Binding a Bacterial Lysozyme Inhibitor Domain with a Nanobody

A binder at this site has to cover exposed aromatic side chains on a set of strands while also satisfying the charged and polar groups around them. Burying the rings is favorable, but any polar group stripped of water needs a new partner. The target is a C-type lysozyme inhibitor domain-containing protein from Alphaproteobacteria, and the binder is a 119-residue nanobody. All structures and binding effects described here are predicted by computation, not measured in a laboratory.

Target sequence: MKRVLIGLVAALSVAACDKPKESNAIIRTCGDYDVEITLSDTGDTINATINGDAATLNHAISASGARYVGVLNDTDVTLWNKGEDWTLFLGDDDTAVAIECVAK

Starting nanobody: QVKLQESGGGLVQPGGSLRLSCASSVPIFSNYYIGWYRQAPGKQRELVAGILNERLITYADSVKGRFTISRDDAKNTVFLQMNSLTTEDTAVYYCNAERVFGSSGAQYWGQGTQVTVSS

A model of the two together, with the target as the first chain:
Amino acid sequence: MKRVLIGLVAALSVAACDKPKESNAIIRTCGDYDVEITLSDTGDTINATINGDAATLNHAISASGARYVGVLNDTDVTLWNKGEDWTLFLGDDDTAVAIECVAK
Amino acid sequence: QVKLQESGGGLVQPGGSLRLSCASSVPIFSNYYIGWYRQAPGKQRELVAGILNERLITYADSVKGRFTISRDDAKNTVFLQMNSLTTEDTAVYYCNAERVFGSSGAQYWGQGTQVTVSS
Repeated sequence: MKRVLIGLVAALSVAACDKPKESNAIIRTCGDYDVEITLSDTGDTINATINGDAATLNHAISASGARYVGVLNDTDVTLWNKGEDWTLFLGDDDTAVAIECVAK
Repeated sequence: QVKLQESGGGLVQPGGSLRLSCASSVPIFSNYYIGWYRQAPGKQRELVAGILNERLITYADSVKGRFTISRDDAKNTVFLQMNSLTTEDTAVYYCNAERVFGSSGAQYWGQGTQVTVSS
């Protein structure tokens, strides 16, 4: 088997090319929170990581932008998107306020 | 129930100015996106300007540099200052308040105020 080394070339090239460089994640800082957002292919949900804690947020109808709602650690969470801007809301009463998100 | 009332529309010559007001029956500005929309005959309603807070303000490209949205929290009122008006700005202007958080979003629309730019 003089040409078994051919298999090594394929293995090496695959391993080197599989680095996860194609993240579709949106990265934001929202006040004291680090937020990473990945939109689903269908647009029905997003996956949000907020200071390392993950939640799936569901798209809700919004006239002025895109609103995504869910729960993280028993706290209601909303991420609202308009154009390039994202806004974080934590809480479910009248005291929840907008937390502006900025790109890193 | 939030009730919105627009005022300040009217007839103005090209190059003129108008200031629209949207008064709310209750304090809403910290929790709502307030938008001015307009609709000309035969066209879809479009966002002209919107405000969540002083750091998140949006303008349609067609009005940037001519229109300024602002708010007065003490009066529960949002304003649209419209300068350098053209005939293309002729429309009914509507105020909208949308609660943009929580699972049960709420929207409130005013009845509209006519703006007519004509010589």

Both chains are numbered sequentially, with no antibody scheme. Each mutant is built from the best design so far, called the working design, and every edit is in the binder.

Relative to the starting design, the mutant with R55->Y and Q107->F is predicted to bind about the same. In CDR2, tyrosine still lies against target E100 but gives up arginine's salt bridge, which therefore seems dispensable. In CDR3, position 107 trades a marginal touch on target A63 for one on I61. Neither edit is kept.

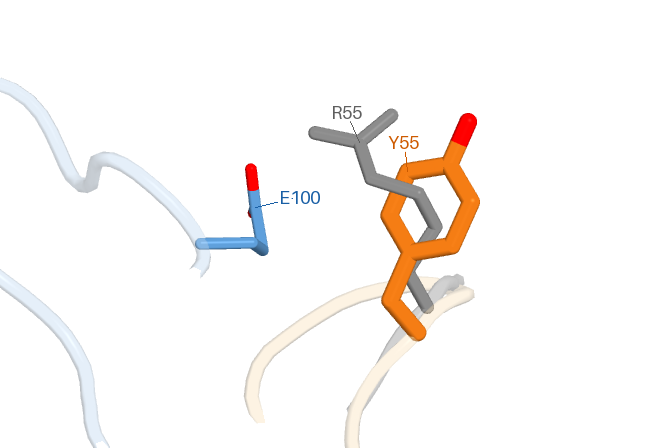
R55->Y beside target E100, with the old side chain gray, the new one orange and the target blue. Dashes in these pictures mark polar contacts in a single prediction; the text counts only contacts that most of the models share.

With R99->S and V100->I in CDR3, predicted affinity worsens greatly. Serine loses a faint contact with target R67. Isoleucine keeps valine's contacts with target W80 and F89 and adds a backbone hydrogen bond to R67, but binder F101 shifts off target T78 and binder L52 leaves target T87. The extra methyl group may displace its neighbors.

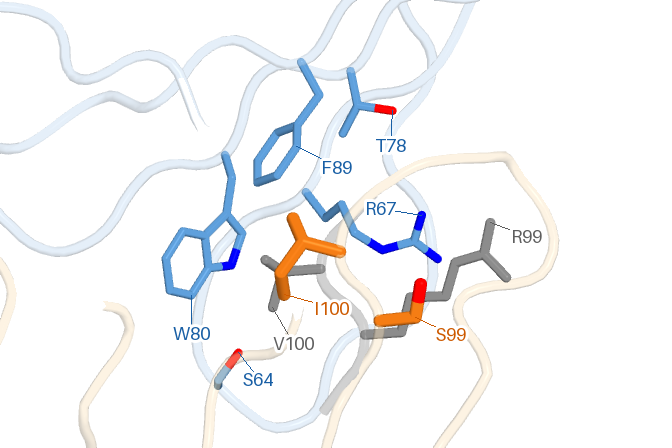
V100->I and R99->S, with target R67, T78, W80 and F89.

The binder with N31->Y and G102->A is a far weaker predicted hit, and no reliable complex emerges. N31 in CDR1 only grazes target A96 and V97, whereas the backbone of G102 in CDR3 hydrogen-bonds to target R67 and T78. Such a close approach may leave no room for a side chain, although the bulky tyrosine could also be responsible.

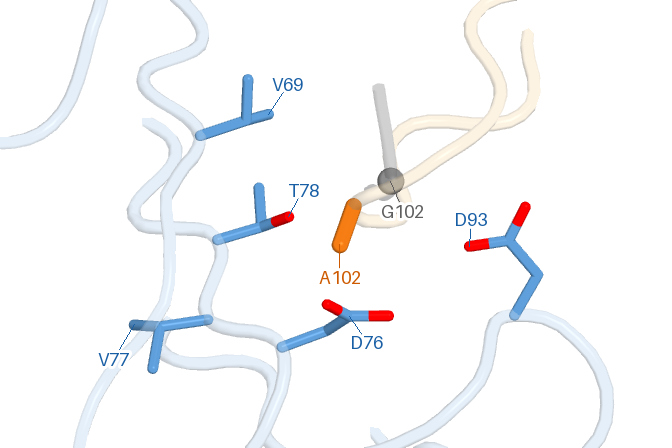
G102->A near target V69, D76 and T78.

Relative to the working design, E98->N with G102->W is expected to bind far worse, again without a dependable placement. The original E98, in CDR3, hydrogen-bonds to the target's S62 and S64 side chains and to the backbone of A63 and S64. This mutant shortens and neutralizes that anchor while also putting the largest side chain in glycine's place.

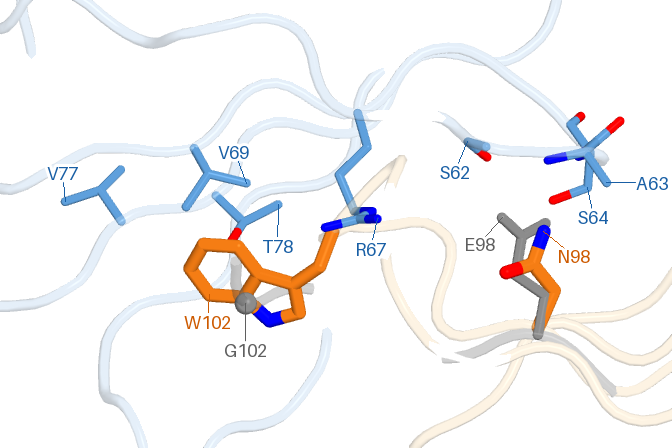
E98->N and G102->W laid onto the earlier design's pose, with target S62 to S64, R67 and T78.

When E98->N is paired with S104->T, computed affinity worsens. Asparagine still reaches target S62 and A63 but loses the hydrogen bonds to S64 and the loop backbone. Position 104, also in CDR3, merely brushes target R67 with either residue, so the lost carboxylate is the likelier cause.

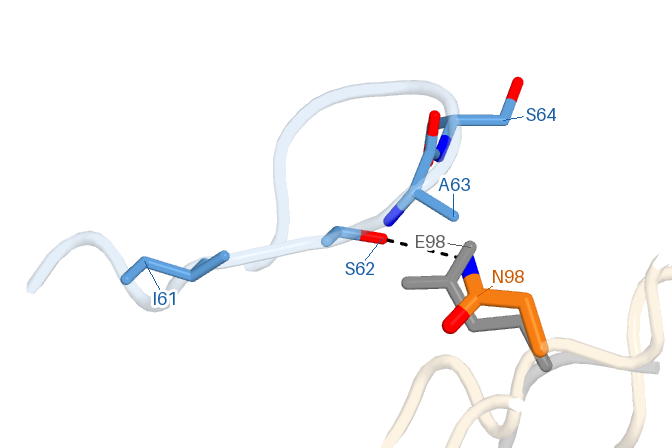
E98->N against the target loop from I61 to S64.

The binder with L52->S and L56->R is a much weaker modelled hit, and its position on the target becomes uncertain. Both CDR2 leucines rest on target W80, with L52 also meeting T87 and L56 meeting D85. A small hydroxyl and a long cation plausibly make a poor cover for the indole ring.

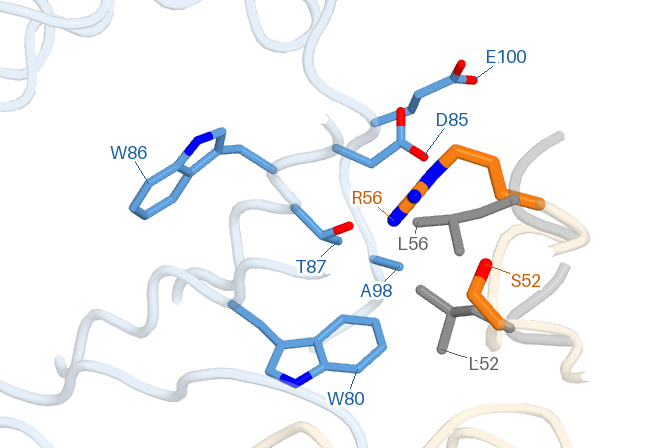
L52->S and L56->R laid onto the earlier design's pose, with target W80, D85 and T87.

Compared with the working design, V100->I with S104->G is predicted to bind worse. Position 104 stays peripheral. Isoleucine adds contact with target R67, yet binder F101 again leaves target T78, and binder L52 loses both target W80 and T87. The same disturbance with a different companion edit suggests that isoleucine is too large here.

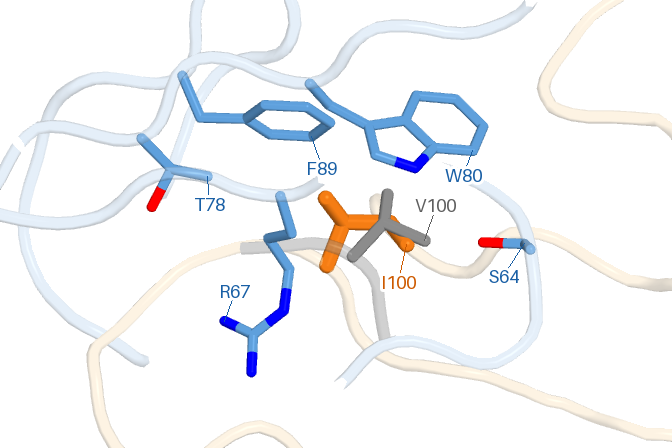
V100->I among target R67, T78, W80 and F89.

With E98->S and Q107->I, modelled affinity falls. Isoleucine settles against target A63, but the short serine loses all of glutamate's hydrogen bonds to that loop. A little nonpolar contact apparently cannot replace them. The starting sequence remains the working design.

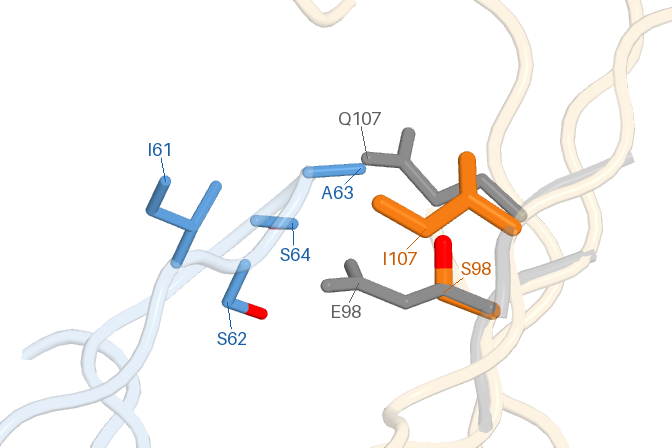
E98->S and Q107->I beside target I61 to S64.

The binder with S30->R and S104->V is a stronger predicted hit. The edited residues explain little: R30 in CDR1 has no stable partner, and V104 only skims target R67. Elsewhere, binder N31 gains a hydrogen bond to the backbone of target A96 and binder R99 engages target D92, while binder E98 lets go of target S62. The benefit may be indirect, and both edits are carried forward.

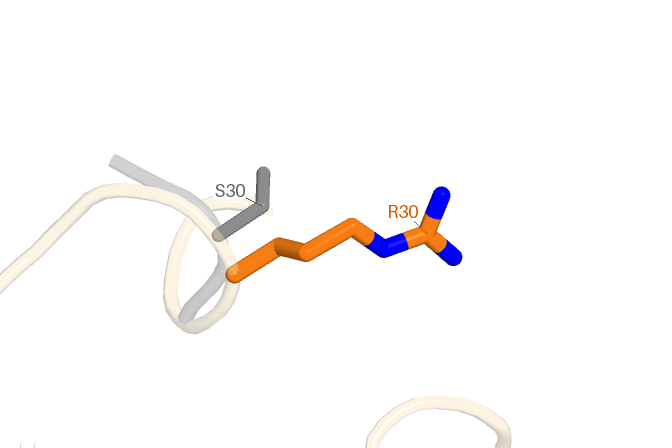
S30->R, with no target residue close enough to be drawn.

Relative to this new working design, N53->G with R99->K is expected to bind better. Lysine moves the salt bridge from target D92 to D93. G53 in CDR2 hardly meets the target, but the backbones of binder E54 and R55 now hydrogen-bond to target E100, perhaps because glycine frees the loop to turn. Both edits are retained, though their contributions cannot be separated.

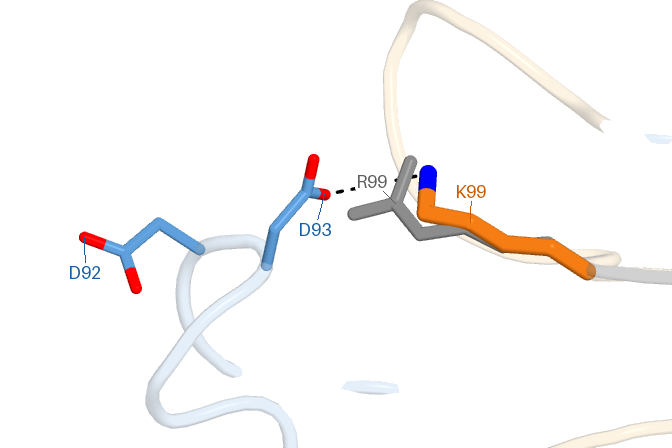
R99->K with target D92 and D93.

With Y33->F and V100->F, predicted affinity drops sharply. Without its hydroxyl, position 33 in CDR1 keeps target S64 and W80 but loses K82. F100 adds contact with target R67, while binder L52 comes away from target W80 and T87. This echoes the isoleucine mutants and again suggests crowding, though either edit may contribute.

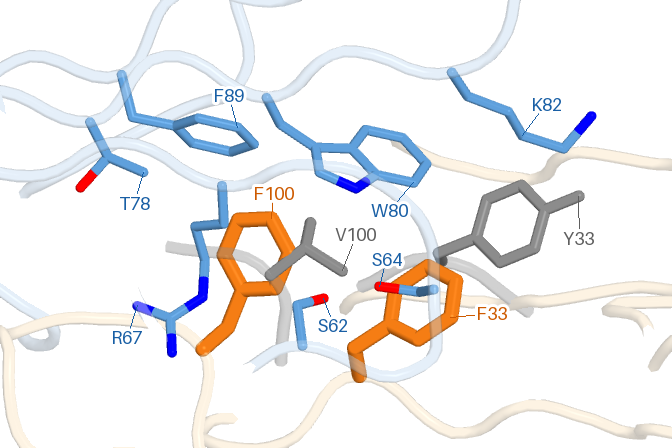
Y33->F and V100->F with target S64, R67, W80, K82 and F89.

The binder with I28->R and I34->M, both in CDR1, is a stronger computed hit. Where isoleucine made no lasting contact, R28 lies along target D94 and T95 and hydrogen-bonds to the backbone of D94 and A96. A long, positive hydrogen-bond donor suits this acidic loop. M34 has no steady target contact, making arginine the likelier source of the gain. Both enter the working design.

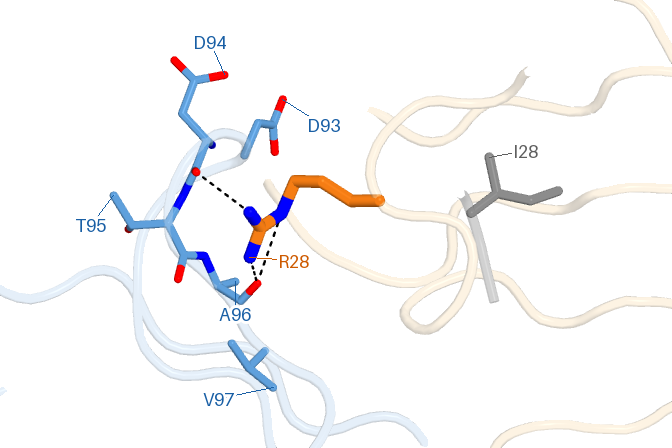
I28->R beside target D93 to V97, with the old binder laid onto the new pose.

Relative to the working design, L56->V with T58->S is predicted to bind about equally well. Both smaller CDR2 residues draw back from target K82, but valine still covers W80 and D85. Their contacts with the lysine appear to matter little. The edits are not adopted.

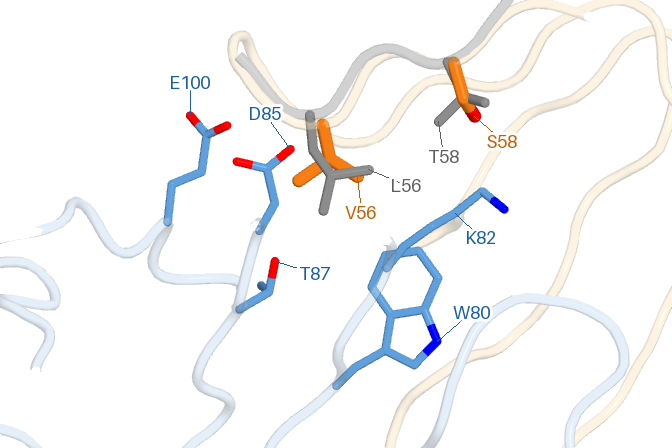
L56->V and T58->S with target W80, K82 and D85.

With R28->Y and S103->E, expected affinity is maintained. Tyrosine holds target D94, including the backbone hydrogen bond, but loses T95 and A96. In CDR3, E103 keeps the backbone bond to target R67 and adds contact with V69. Either position 28 does not need a charge or the two edits offset each other. The working design stands.

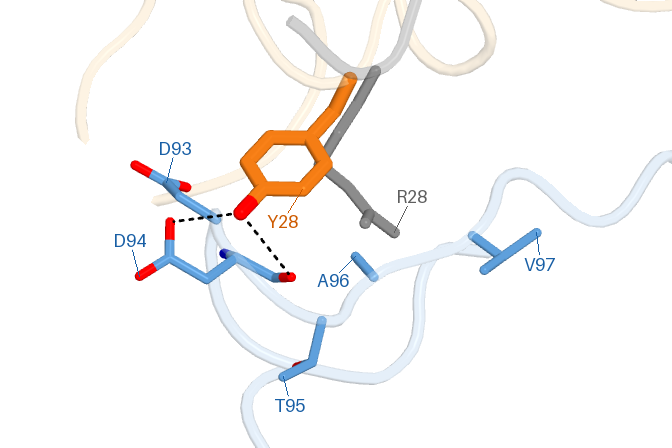
R28->Y along the target loop from D93 to V97.

The binder with L56->N and V104->S is a comparable predicted hit and is not kept. Asparagine stays on target W80 and hydrogen-bonds to the backbone of D85, so position 56 seems to accept a compact polar residue. Position 104 remains marginal, while binder S103 switches from target R67 to D93. The earlier gain may thus owe little to V104.

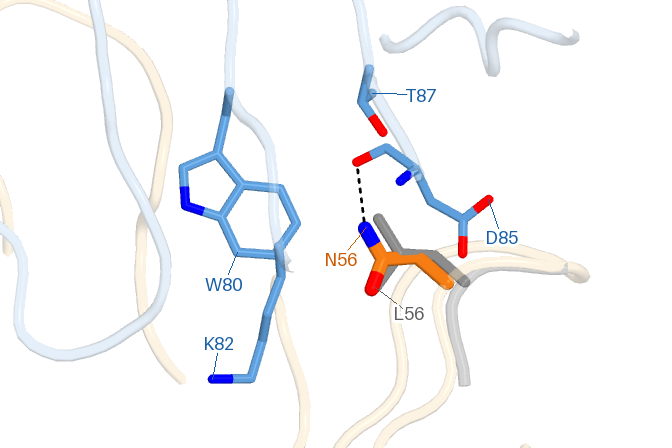
L56->N with target W80, K82 and D85.

Against the working design, R28->T with G102->S is expected to bind far worse. Threonine loses arginine's hydrogen bonds to the acidic loop. S102 keeps the backbone bond to target R67 and gains a bond to D93, but both it and binder F101 lose target T78. Every replacement of G102 has accompanied a large predicted loss, though always alongside another edit.

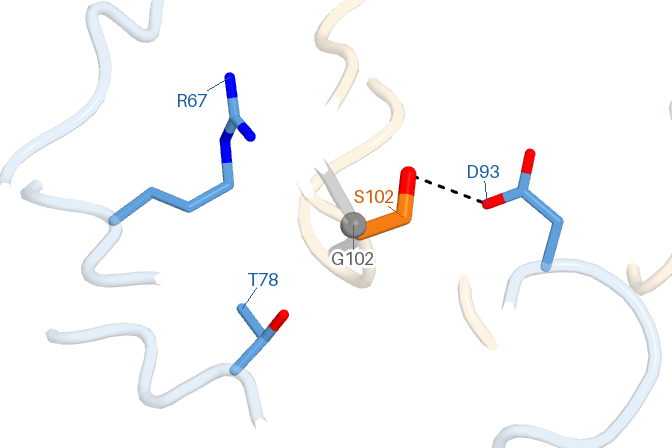
G102->S with target R67, T78 and D93.

With Y33->V and L56->R, computed affinity worsens greatly. V33 retains target W80 but no longer reaches S64 or K82. R56 leaves W80 for target E100 and the backbone of C101, while staying near D85. Both edits plausibly loosen the cover over the tryptophan, and neither is kept.

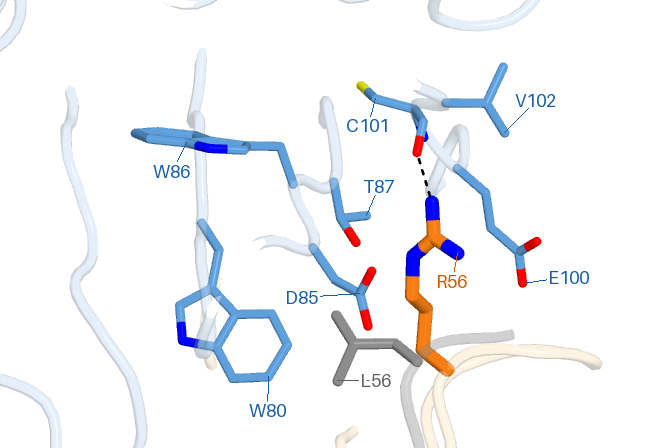
L56->R with target W80, D85, E100 and C101.

The best design overall carries I28->R, S30->R, I34->M, N53->G, R99->K and S104->V. It is predicted to bind far better than the start, with a confidently modelled interface.

Final nanobody: QVKLQESGGGLVQPGGSLRLSCASSVPRFRNYYMGWYRQAPGKQRELVAGILGERLITYADSVKGRFTISRDDAKNTVFLQMNSLTTEDTAVYYCNAEKVFGSVGAQYWGQGTQVTVSS

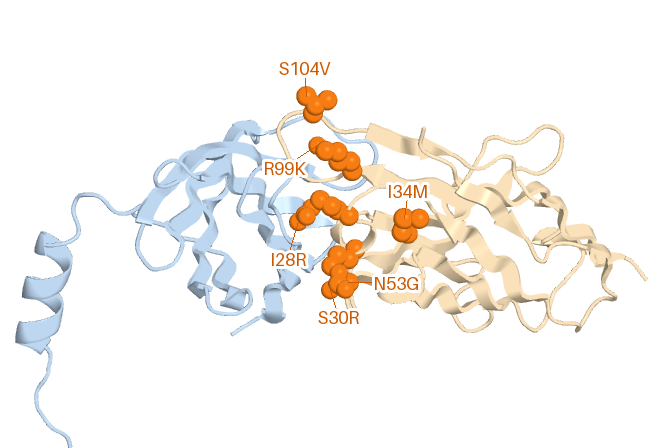
The final complex, with the target pale blue, the binder pale orange and the side chains that differ from the start as orange spheres.

Because the edits come in pairs, preferences at single positions are inferences. The predictions favor a closely fitted cover over target W80 and F89, made of binder Y33, L52, a valine at 100 and F101. Beside it, they favor glycine at binder 102, whose backbone meets target R67 and T78, and glutamate at binder 98, whose carboxylate reaches the target's S62 to S64 loop.

The gains accompany changes around this core: a long hydrogen-bond donor at binder 28 facing target D94, lysine at binder 99 facing target D93, and glycine at binder 53 near target E100. Binder positions 55, 58 and 103 appear tolerant, and 56 accepts leucine, valine or asparagine. The predictions disfavor any side chain at 102, more bulk at 100, a shorter neutral residue at 98, loss of the tyrosine at 33, and arginine at 56.